Target, D-aminoacyl-tRNA deacylase from Phycisphaerae: MRAVIQRVEYAKLHLVDEQGQRALHTQIGIGLVVLLGIAADDAETDAKWIAGKIAHMRIFEDENQKMNLGALDHDPQGQVLVVPNFTVAGQAHKGRRPDFTGAMKPPEAEQLFERVCELIAGEGLEVQRGVFGGDMRVELVNDGPVTIVIESP
Binder, the starting minibinder: METSRISEKDYPLEYLKEWAYALASDLGLEAEEEEDDDGNPVFFYYNEDDEELMDVVLRFVDGKWVMELHI

This is the structural model for those sequences.
């Protein structure tokens, strides 16, 4: 399971309907936008690993402008927007073997996406989520910039 | 009450363009810069098979440039 994580001042997620009309679905303030890729062989252990990293990684700056704070420790507390992104799952690594060659198929992938969101929320963070299979527009202002790529063992 | 240049400052458009290329690289995708019908910069993200998987639009909203991911 792979995530591309962006520190943001805010993010807004709109859904696009069949007529091309945008409607605000959800938003966060200061926090993290997580582009989540679920690979075909991912399981509960991968979801727990990713959620734990998102909740506890030191990505927010302290009073000395050093990245010593997690989302739980920052004031205001960092919010999390999780956006399903099959592109993140489909990335091949250089020349070894194709153990990352496929994204998990929709019924299982959606369940595991929801599980990651539940696990992050269970750590005490406010979690907003995109819509699996939705047509989404994510407006954001990067903070930093700070981008972190994480991948479960 | 101190105004922080990071928290109150708009990012220059060229910075967000560099960020759009960096995001494509982090996703393992190639990026191609175009303009939309309104003159906004658009970055088409495509894979090794030239399939467009995602795009990013840079928009001017409420006096600052923002990044909009189309997923």
């Amino acid at each position: 399971m792979r995530a591309v994580i962006q520190r943001v001042e805010y993010a807004k997620l709109h859904l696009v309907d069949e007529q091309g009309q945008r409607a605000l679905h959800t938003q966060i303030g200061i926090g993290l936008v997580v582009l989540l890729g679920i690979a075909a062989d991912d399981a509960e252990t991968d979801a727990k690993w990713i959620a734990g990293k998102i909740a506890h990684m030191r990505i927010f700056e302290d009073e000395n402008q050093k990245m010593n704070l997690g989302a739980l420790d920052h004031d205001p507390q960092g919010q999390v927007l999780v956006v399903p992104n099959f592109t993140v799952a489909g990335q091949a690594h250089k020349g070894r073997r194709p153990d990352f060659t496929g994204a998990m198929k929709p019924p299982e992938a959606e369940q595991l996406f929801e599980r990651v969101c539940e696990l992050i929320a269970g750590e005490g963070l406010e979690v907003q989520r995109g819509v699996f299979g939705g047509d989404m527009r994510v407006e954001l202002v990067n903070d930093g910039p700070v981008t972190i790529v994480i991948e479960s063992p | 009450m101190e105004t922080s240049r990071i928290s109150e400052k708009d990012y220059p458009l060229e910075y967000l363009k560099e960020w759009a290329y960096a995001l494509a690289s982090d996703l393992g995708l190639e990026a191609e810069e175009e303009e939309d019908d309104d003159g906004n910069p658009v970055f088409f993200y495509y894979n090794e098979d030239d399939e467009e998987l995602m795009d990013v639009v840079l928009r001017f909203v409420d006096g600052k440039w923002v990044m909009e991911l189309h997923i």

The target is an enzyme that removes D-amino acids wrongly attached to tRNA. The structures and binding effects described here were computed, not measured, and they could be wrong.

The binder's main foothold was its fourth strand, residues V66 to I71, which lay along the target strand running from M136 to N142. The backbones of binder residues 67, 69 and 71 hydrogen-bonded to those of the target's L140, V138 and M136. Side chains added to this: binder V66 rested on the target's E139 and V141, L69 on its L35 and L140, and E68 formed a salt bridge with its R22, though E68 also sat near the like-charged E139.

Three smaller patches surrounded that strand. Binder Y11 and W19 reached the target around N142 to P145, the first helix placed D26 near the target's R2 and V149, and binder L29 and L53 touched its T87. Each design below was compared with the parent, meaning the best binder so far.

The first design carried S7V, in a loop of the binder. S7V weakened predicted binding. In the parent, S7 made only slight contact with the target's E9. The valine version could not be placed reliably, so its contacts cannot explain the result. One possible reason is that valine gives up serine's polar group beside a charged residue. The parent stayed as it was.

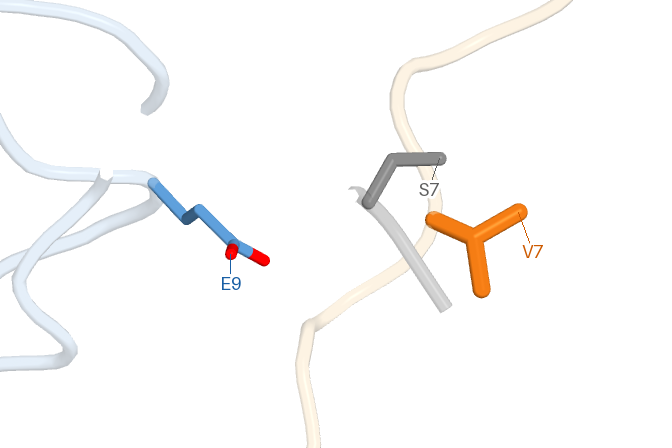
Close-up of S7V, with the old side chain in gray, the new one in orange and the target's E9 in blue. Throughout, dashed lines are the polar contacts of just the one model drawn; some don't hold up in repeat predictions, and the text doesn't count them.

The second design carried D26I, in the binder's first helix. D26I was expected to improve binding. The backbone of residue 26 hydrogen-bonded to the target's R2 both before and after the swap, so that link did not depend on the side chain. What changed was the packing: aspartate had rested on the target's V149, while isoleucine settled against its V4 and T147. Farther away, binder M1 came to rest on the target's E126. An oily side chain probably suits this valine-lined patch better than a charged one. D26I was carried forward, and the binder with I26 became the parent.

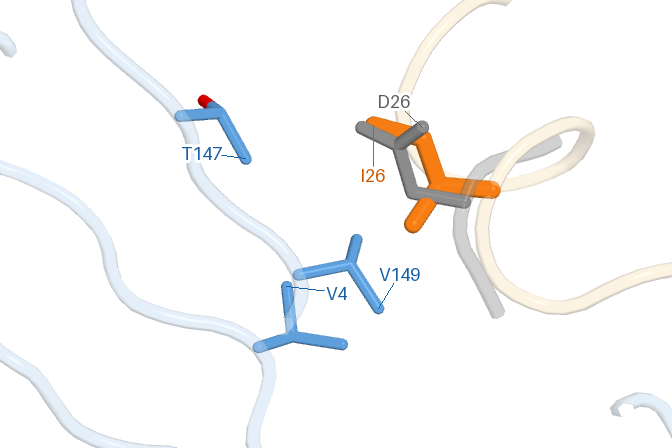
Close-up of D26I beside the target's V4, T147 and V149.

The third design made two neighboring swaps in the binder's fourth strand, E68T and L69M. Introducing E68T and L69M into the binder left its predicted affinity for the target about the same. Threonine still rested on the target's R137, but the salt bridge to R22 was gone, as was the like charge near E139. Methionine kept the backbone hydrogen bond to the target's V138 and the packing on L35, and touched V138 where leucine had touched L140. The binder also shifted on the surface, gaining a salt bridge from its K64 to the target's E9 while losing the contacts S7 and K9 had made there. With two swaps and a shift at once, the contacts do not show what balanced what. The parent was kept.

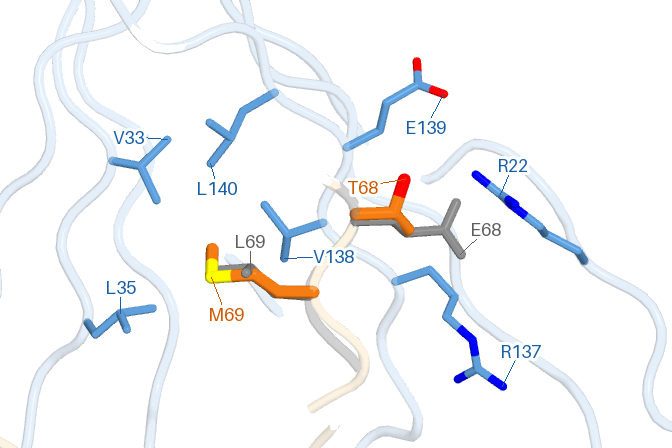
Close-up of E68T and L69M near the target's R22, L35, R137, V138, E139 and L140.

The fourth design carried I71Y, at the end of the binder's fourth strand. Taken on its own, I71Y appeared to disfavor binding strongly in the predictions. The backbone hydrogen bond to the target's M136 survived, and the tyrosine ring even gained packing on V83, N85 and M136. Elsewhere, though, the binder lost the backbone hydrogen bond from I26 to the target's R2 and the hydrogen bond from S7 to its E9. The larger side chain may have fitted only at the expense of these other contacts. I71 stayed in the parent.

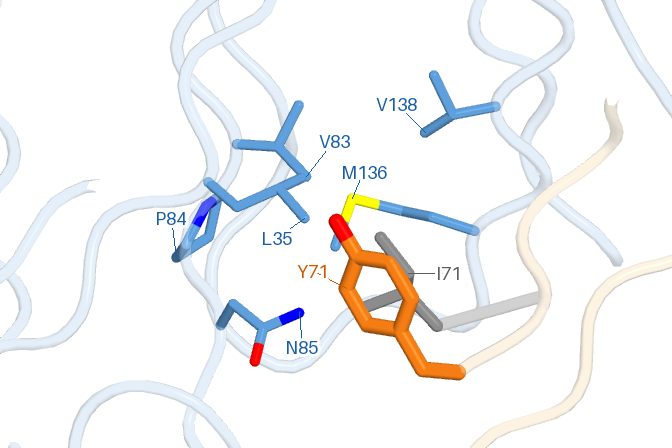
Close-up of I71Y near the target's V83, P84, N85 and M136.

The fifth design carried H70S, also in the fourth strand. Mutation: H70S; predicted binding call: about unchanged relative to the parent. Histidine had hydrogen-bonded to the target's R137 and packed on it, and serine did both as well. Some outlying contacts were traded: binder M1, S7 and K9 let go of the target, while I26, M54 and K64 picked up new partners. Both side chains are polar and can hydrogen-bond, which probably explains why either would serve. The parent kept H70.

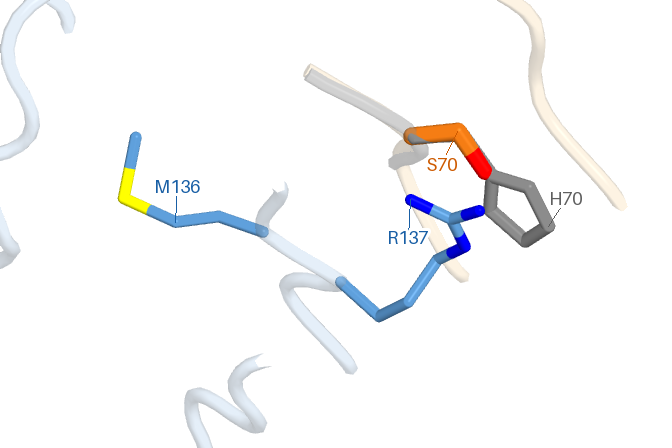
Close-up of H70S near the target's M136 and R137.

The sixth design combined L29F, in the loop after the first helix, with L69K, in the fourth strand. L29F with L69K, compared with the parent, was predicted to reduce affinity for the target by a large margin. In the parent, L29 made light contact with the target's T87, while L69 packed on its L35 and L140 and held a backbone hydrogen bond to V138. Neither new side chain could be placed reliably. Lysine would bring a positive charge to an oily spot, which is a likely problem, but the two swaps were not tested apart and the blame cannot be assigned. Neither was kept.

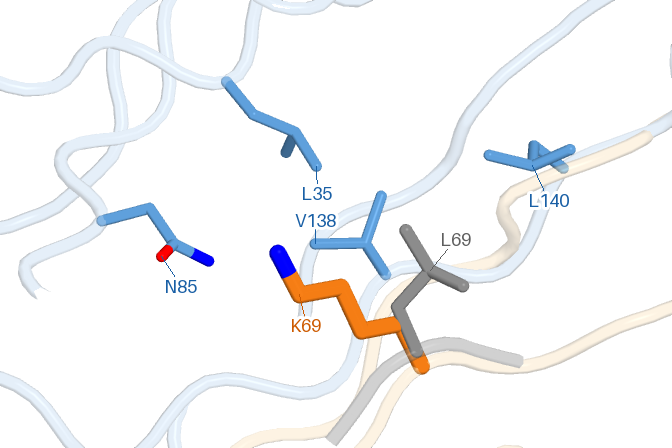
Close-up of L69K, laid onto the earlier design's position, near the target's L35, V138 and L140.

The seventh design carried R59F, in the binder's third strand. R59F had next to no effect on predicted binding. The arginine had sat near the target's R22, two positive charges facing each other, and the phenylalanine made no lasting contact with the target. The binder shifted somewhat, exchanging contacts near the target's E9 and V149. Removing a like charge might have been expected to help, but no clear gain appeared, perhaps because nothing took its place. R59 remained.

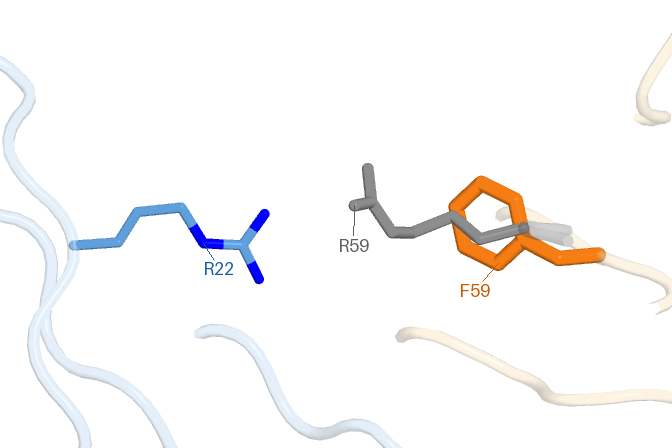
Close-up of R59F near the target's R22.

The eighth design paired D10N, in a loop of the binder, with M67S, in the fourth strand. D10N and M67S together were expected to improve binding. Residue 10 made no lasting contact with the target in either form. At position 67, the backbone hydrogen bond to the target's L140 and the packing on it were both retained, and serine added a hydrogen bond to N142. Nearby, binder Y11 gained packing on the target's G144 and P145, and I26 on its V149, while M1 lost E126. The small polar serine probably suited the neighboring asparagine, but the pair was tested only together, so D10N may have contributed too. Both swaps were carried forward into the new parent.

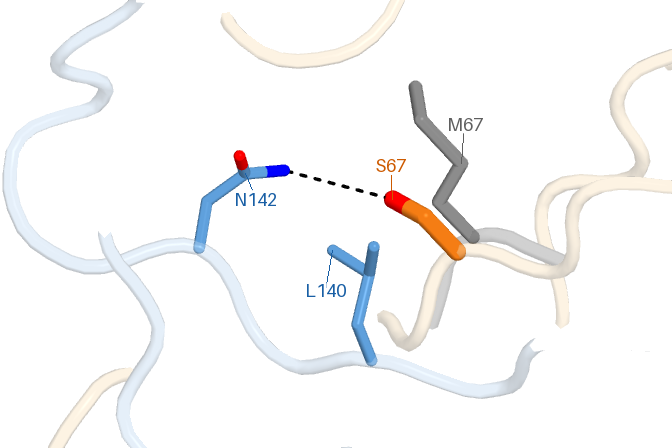
Close-up of M67S near the target's L140 and N142.

The ninth design carried S67T, at the position just changed. Introducing S67T into the binder decreased its predicted affinity for the target. Threonine kept the backbone hydrogen bond to the target's L140 and the packing on it, but the hydrogen bond to N142 disappeared. Threonine is also polar, so its extra bulk may be what cost that contact. The parent kept S67.

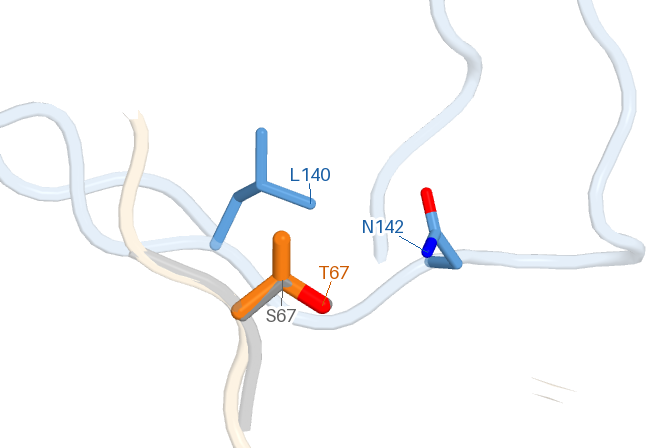
Close-up of S67T near the target's L140 and N142.

The tenth design carried I71L, at the end of the fourth strand. Taken on its own, I71L appeared to be roughly binding-neutral in the predictions. The one steady contact, the backbone hydrogen bond to the target's M136, was the same with either side chain. Isoleucine and leucine are alike in size and oiliness, so a similar result is unsurprising. I71 stayed.

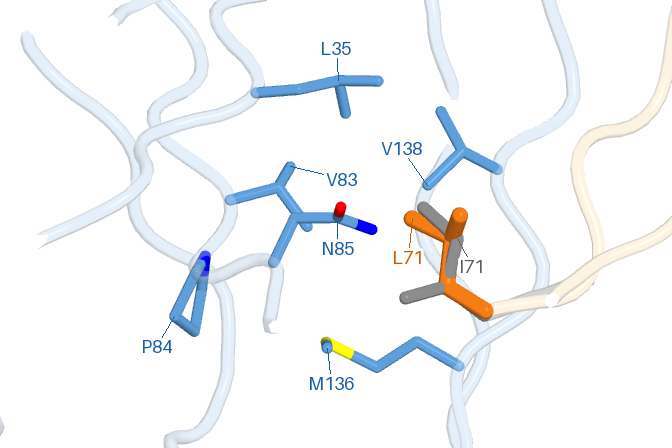
Close-up of I71L near the target's L35, V83, P84, N85, M136 and V138.

The eleventh design carried R5H, in the loop near the start of the binder. Mutation: R5H; predicted binding call: about unchanged relative to the parent. Arginine had only grazed the target's I30, whereas histidine packed against it. Meanwhile, binder W19 lost a hydrogen bond to the target's T147, and V66 lost its packing on V141. The new contact at the edge may simply have been offset by those losses. The parent kept R5.

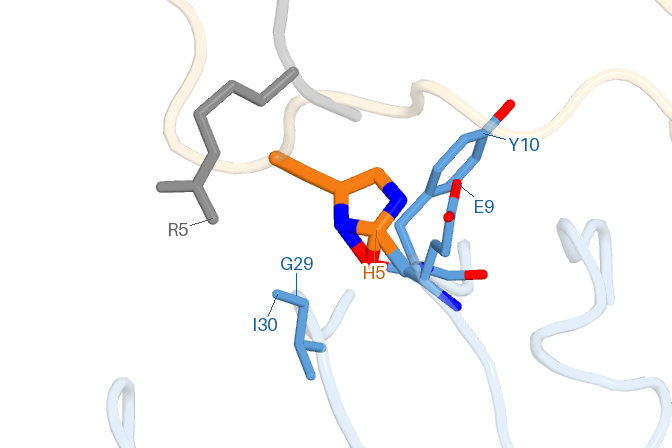
Close-up of R5H, with the old binder laid onto the new position, near the target's E9, Y10, G29 and I30.

The twelfth design combined L29Y, in the loop after the first helix, with V66A, at the start of the fourth strand. L29Y with V66A, compared with the parent, was predicted to reduce affinity for the target. Tyrosine kept leucine's packing on the target's T87 and Q91 and added a hydrogen bond to the backbone of T87. At position 66, valine had packed on the target's E139 and V141, but alanine made only faint contact there. Alanine's smaller size probably thinned the packing, though the pair does not show which swap did the harm. Both were dropped.

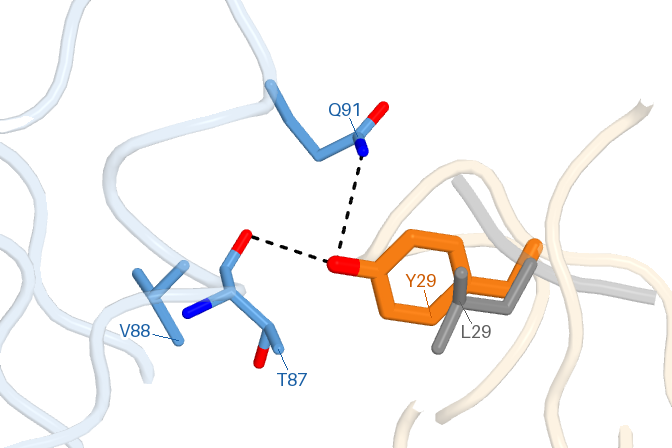
Close-up of L29Y near the target's T87, V88 and Q91.

The thirteenth design carried E8A, in the binder's first loop. E8A had almost no effect on predicted binding. The glutamate had skimmed the target's E9, and the alanine skimmed N142 and D143 instead. With so little contact either way, the side chain here probably contributes little. E8 stayed in the parent.

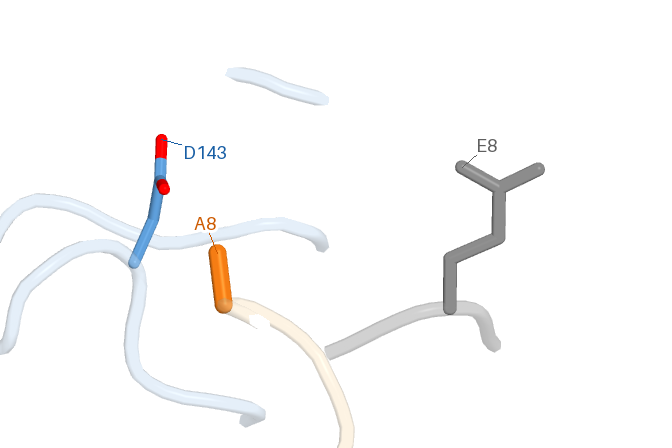
Close-up of E8A, with the old binder laid onto the new position, near the target's D143.

The fourteenth design carried L69I, in the middle of the fourth strand. L69I was expected to leave binding about as it was. Isoleucine kept the backbone hydrogen bond to the target's V138 and the packing on L140, but gave up L35. Elsewhere, binder M54 gained packing on the target's T87, and E68 on its E139. One oily side chain replaced another of the same size, which fits the small effect. L69 was retained.

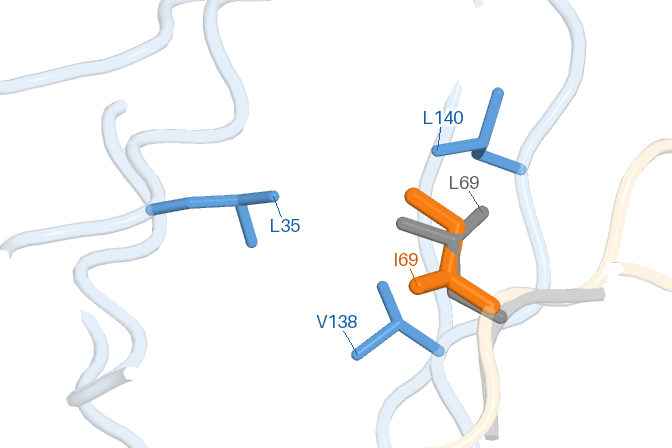
Close-up of L69I near the target's L35, V138 and L140.

The fifteenth design carried L23E, in the first helix. Introducing L23E into the binder sharply decreased its predicted affinity for the target. Leucine had only brushed the target's V4, while glutamate formed a hydrogen bond to Q6. Even so, binder W19 lost its hydrogen bonds to the target's Q6 and T147, and Y11 lost its packing on N142. Placing a negative charge beside an oily valine probably did more harm than one new hydrogen bond could repay. L23 stayed.

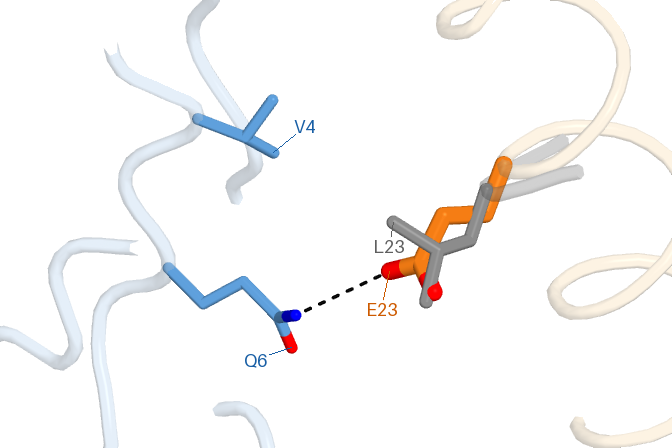
Close-up of L23E near the target's V4 and Q6.

The sixteenth design carried W19Q, also in the first helix. Taken on its own, W19Q appeared to favor binding in the predictions. This was so even though tryptophan had the richer set of contacts: hydrogen bonds to the target's Q6 and T147, and packing on Q6, N142 and P145. Glutamine kept only P145. Around it, however, binder Y11 gained packing on the target's V141 and a hydrogen bond to D143, and Y15 gained a hydrogen bond to the backbone of N142. Y11 lost N142 and G144, and K9 lost E9. The smaller glutamine may have left room for the two tyrosines to settle. W19Q was carried forward, giving a new parent.

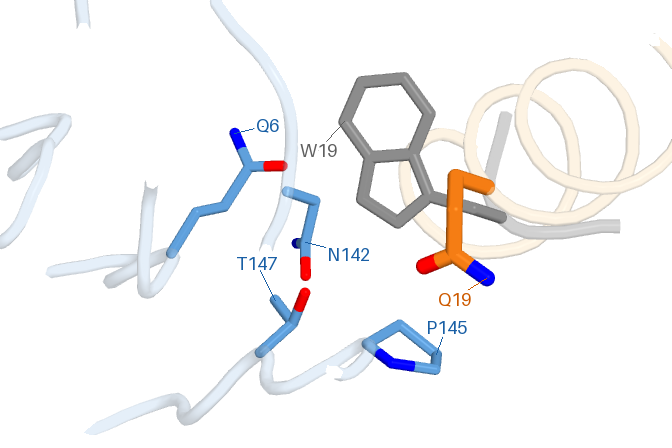
Close-up of W19Q near the target's Q6, N142, P145 and T147.

The seventeenth design carried E68M, in the fourth strand. Mutation: E68M; predicted binding call: greatly weakened relative to the parent. Glutamate's salt bridge to the target's R22 was lost. Methionine packed on R137 and E139, and neighboring L69 lost its packing on L35. The lost salt bridge is not a full explanation, because E68T with L69M had lost it too at little predicted cost. An oily side chain lying against the charged E139 may have added to the harm. E68 stayed in the parent.

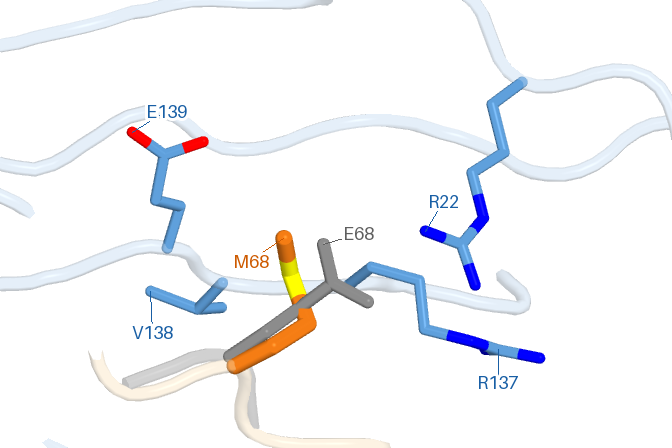
Close-up of E68M near the target's R22, R137, V138 and E139.

The best design overall was therefore the starting binder with D26I, D10N, M67S and W19Q, and it was predicted to bind far better than the start.
Best binder: METSRISEKNYPLEYLKEQAYALASILGLEAEEEEDDDGNPVFFYYNEDDEELMDVVLRFVDGKWVSELHI

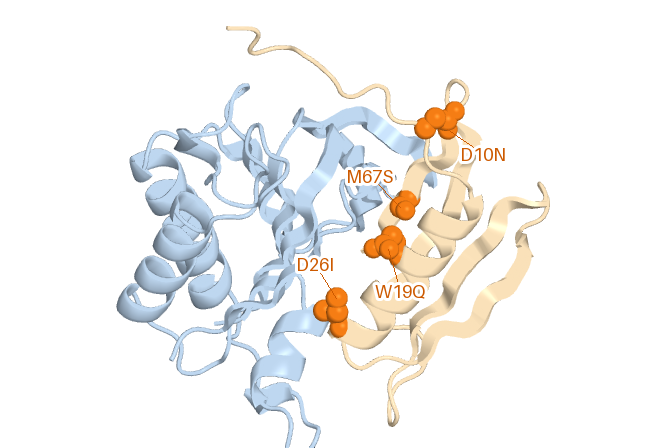
The whole complex, with the target in pale blue, the binder in pale orange and the side chains that differ from the start as orange spheres.

What does this target want from a binder? Above all, the predictions favored a strand laid along its M136 to N142, with side chains matched to each position. Binder position 69 faced the target's L35 and L140 and accepted leucine or isoleucine; methionine also passed, though only alongside E68T. Lysine there appeared only in a pair that fared badly. Position 71 took isoleucine or leucine, but not the bulkier tyrosine. Position 70 wanted a polar side chain that could hydrogen-bond to the target's R137, and histidine and serine did equally well.

Position 67 favored something small and polar: serine arrived in a successful pair, and threonine was worse. At position 68, glutamate was the safest choice, since it could pair with the target's R22. Threonine was tolerated alongside L69M, but methionine was not. Valine was the safer choice at position 66, as alanine was tried only in a pair that lost ground.

On the first helix, the predictions favored an oily side chain at position 26, against the target's V4 and T147, and no negative charge at position 23. Position 19 did better with glutamine than with the larger tryptophan, in a model where binder Y11 and Y15 reached the target's loop around N142 to P145. Those tyrosines were never varied, so their value is inferred from contacts alone.

In the loops, serine was preferred to valine at position 7, near the target's E9. Leucine is the cautious choice at position 29, because both aromatic replacements came in pairs that scored poorly. Positions 5, 8 and 59 tolerated the one swap tried at each, which makes them reasonable places for changes made for other reasons.

The main things to avoid are charge against the oily patches, extra bulk at the end of the strand, and judging a swap by its own contacts alone. I71Y gained packing and was predicted to be much worse, while W19Q gave up contacts and was predicted to be better.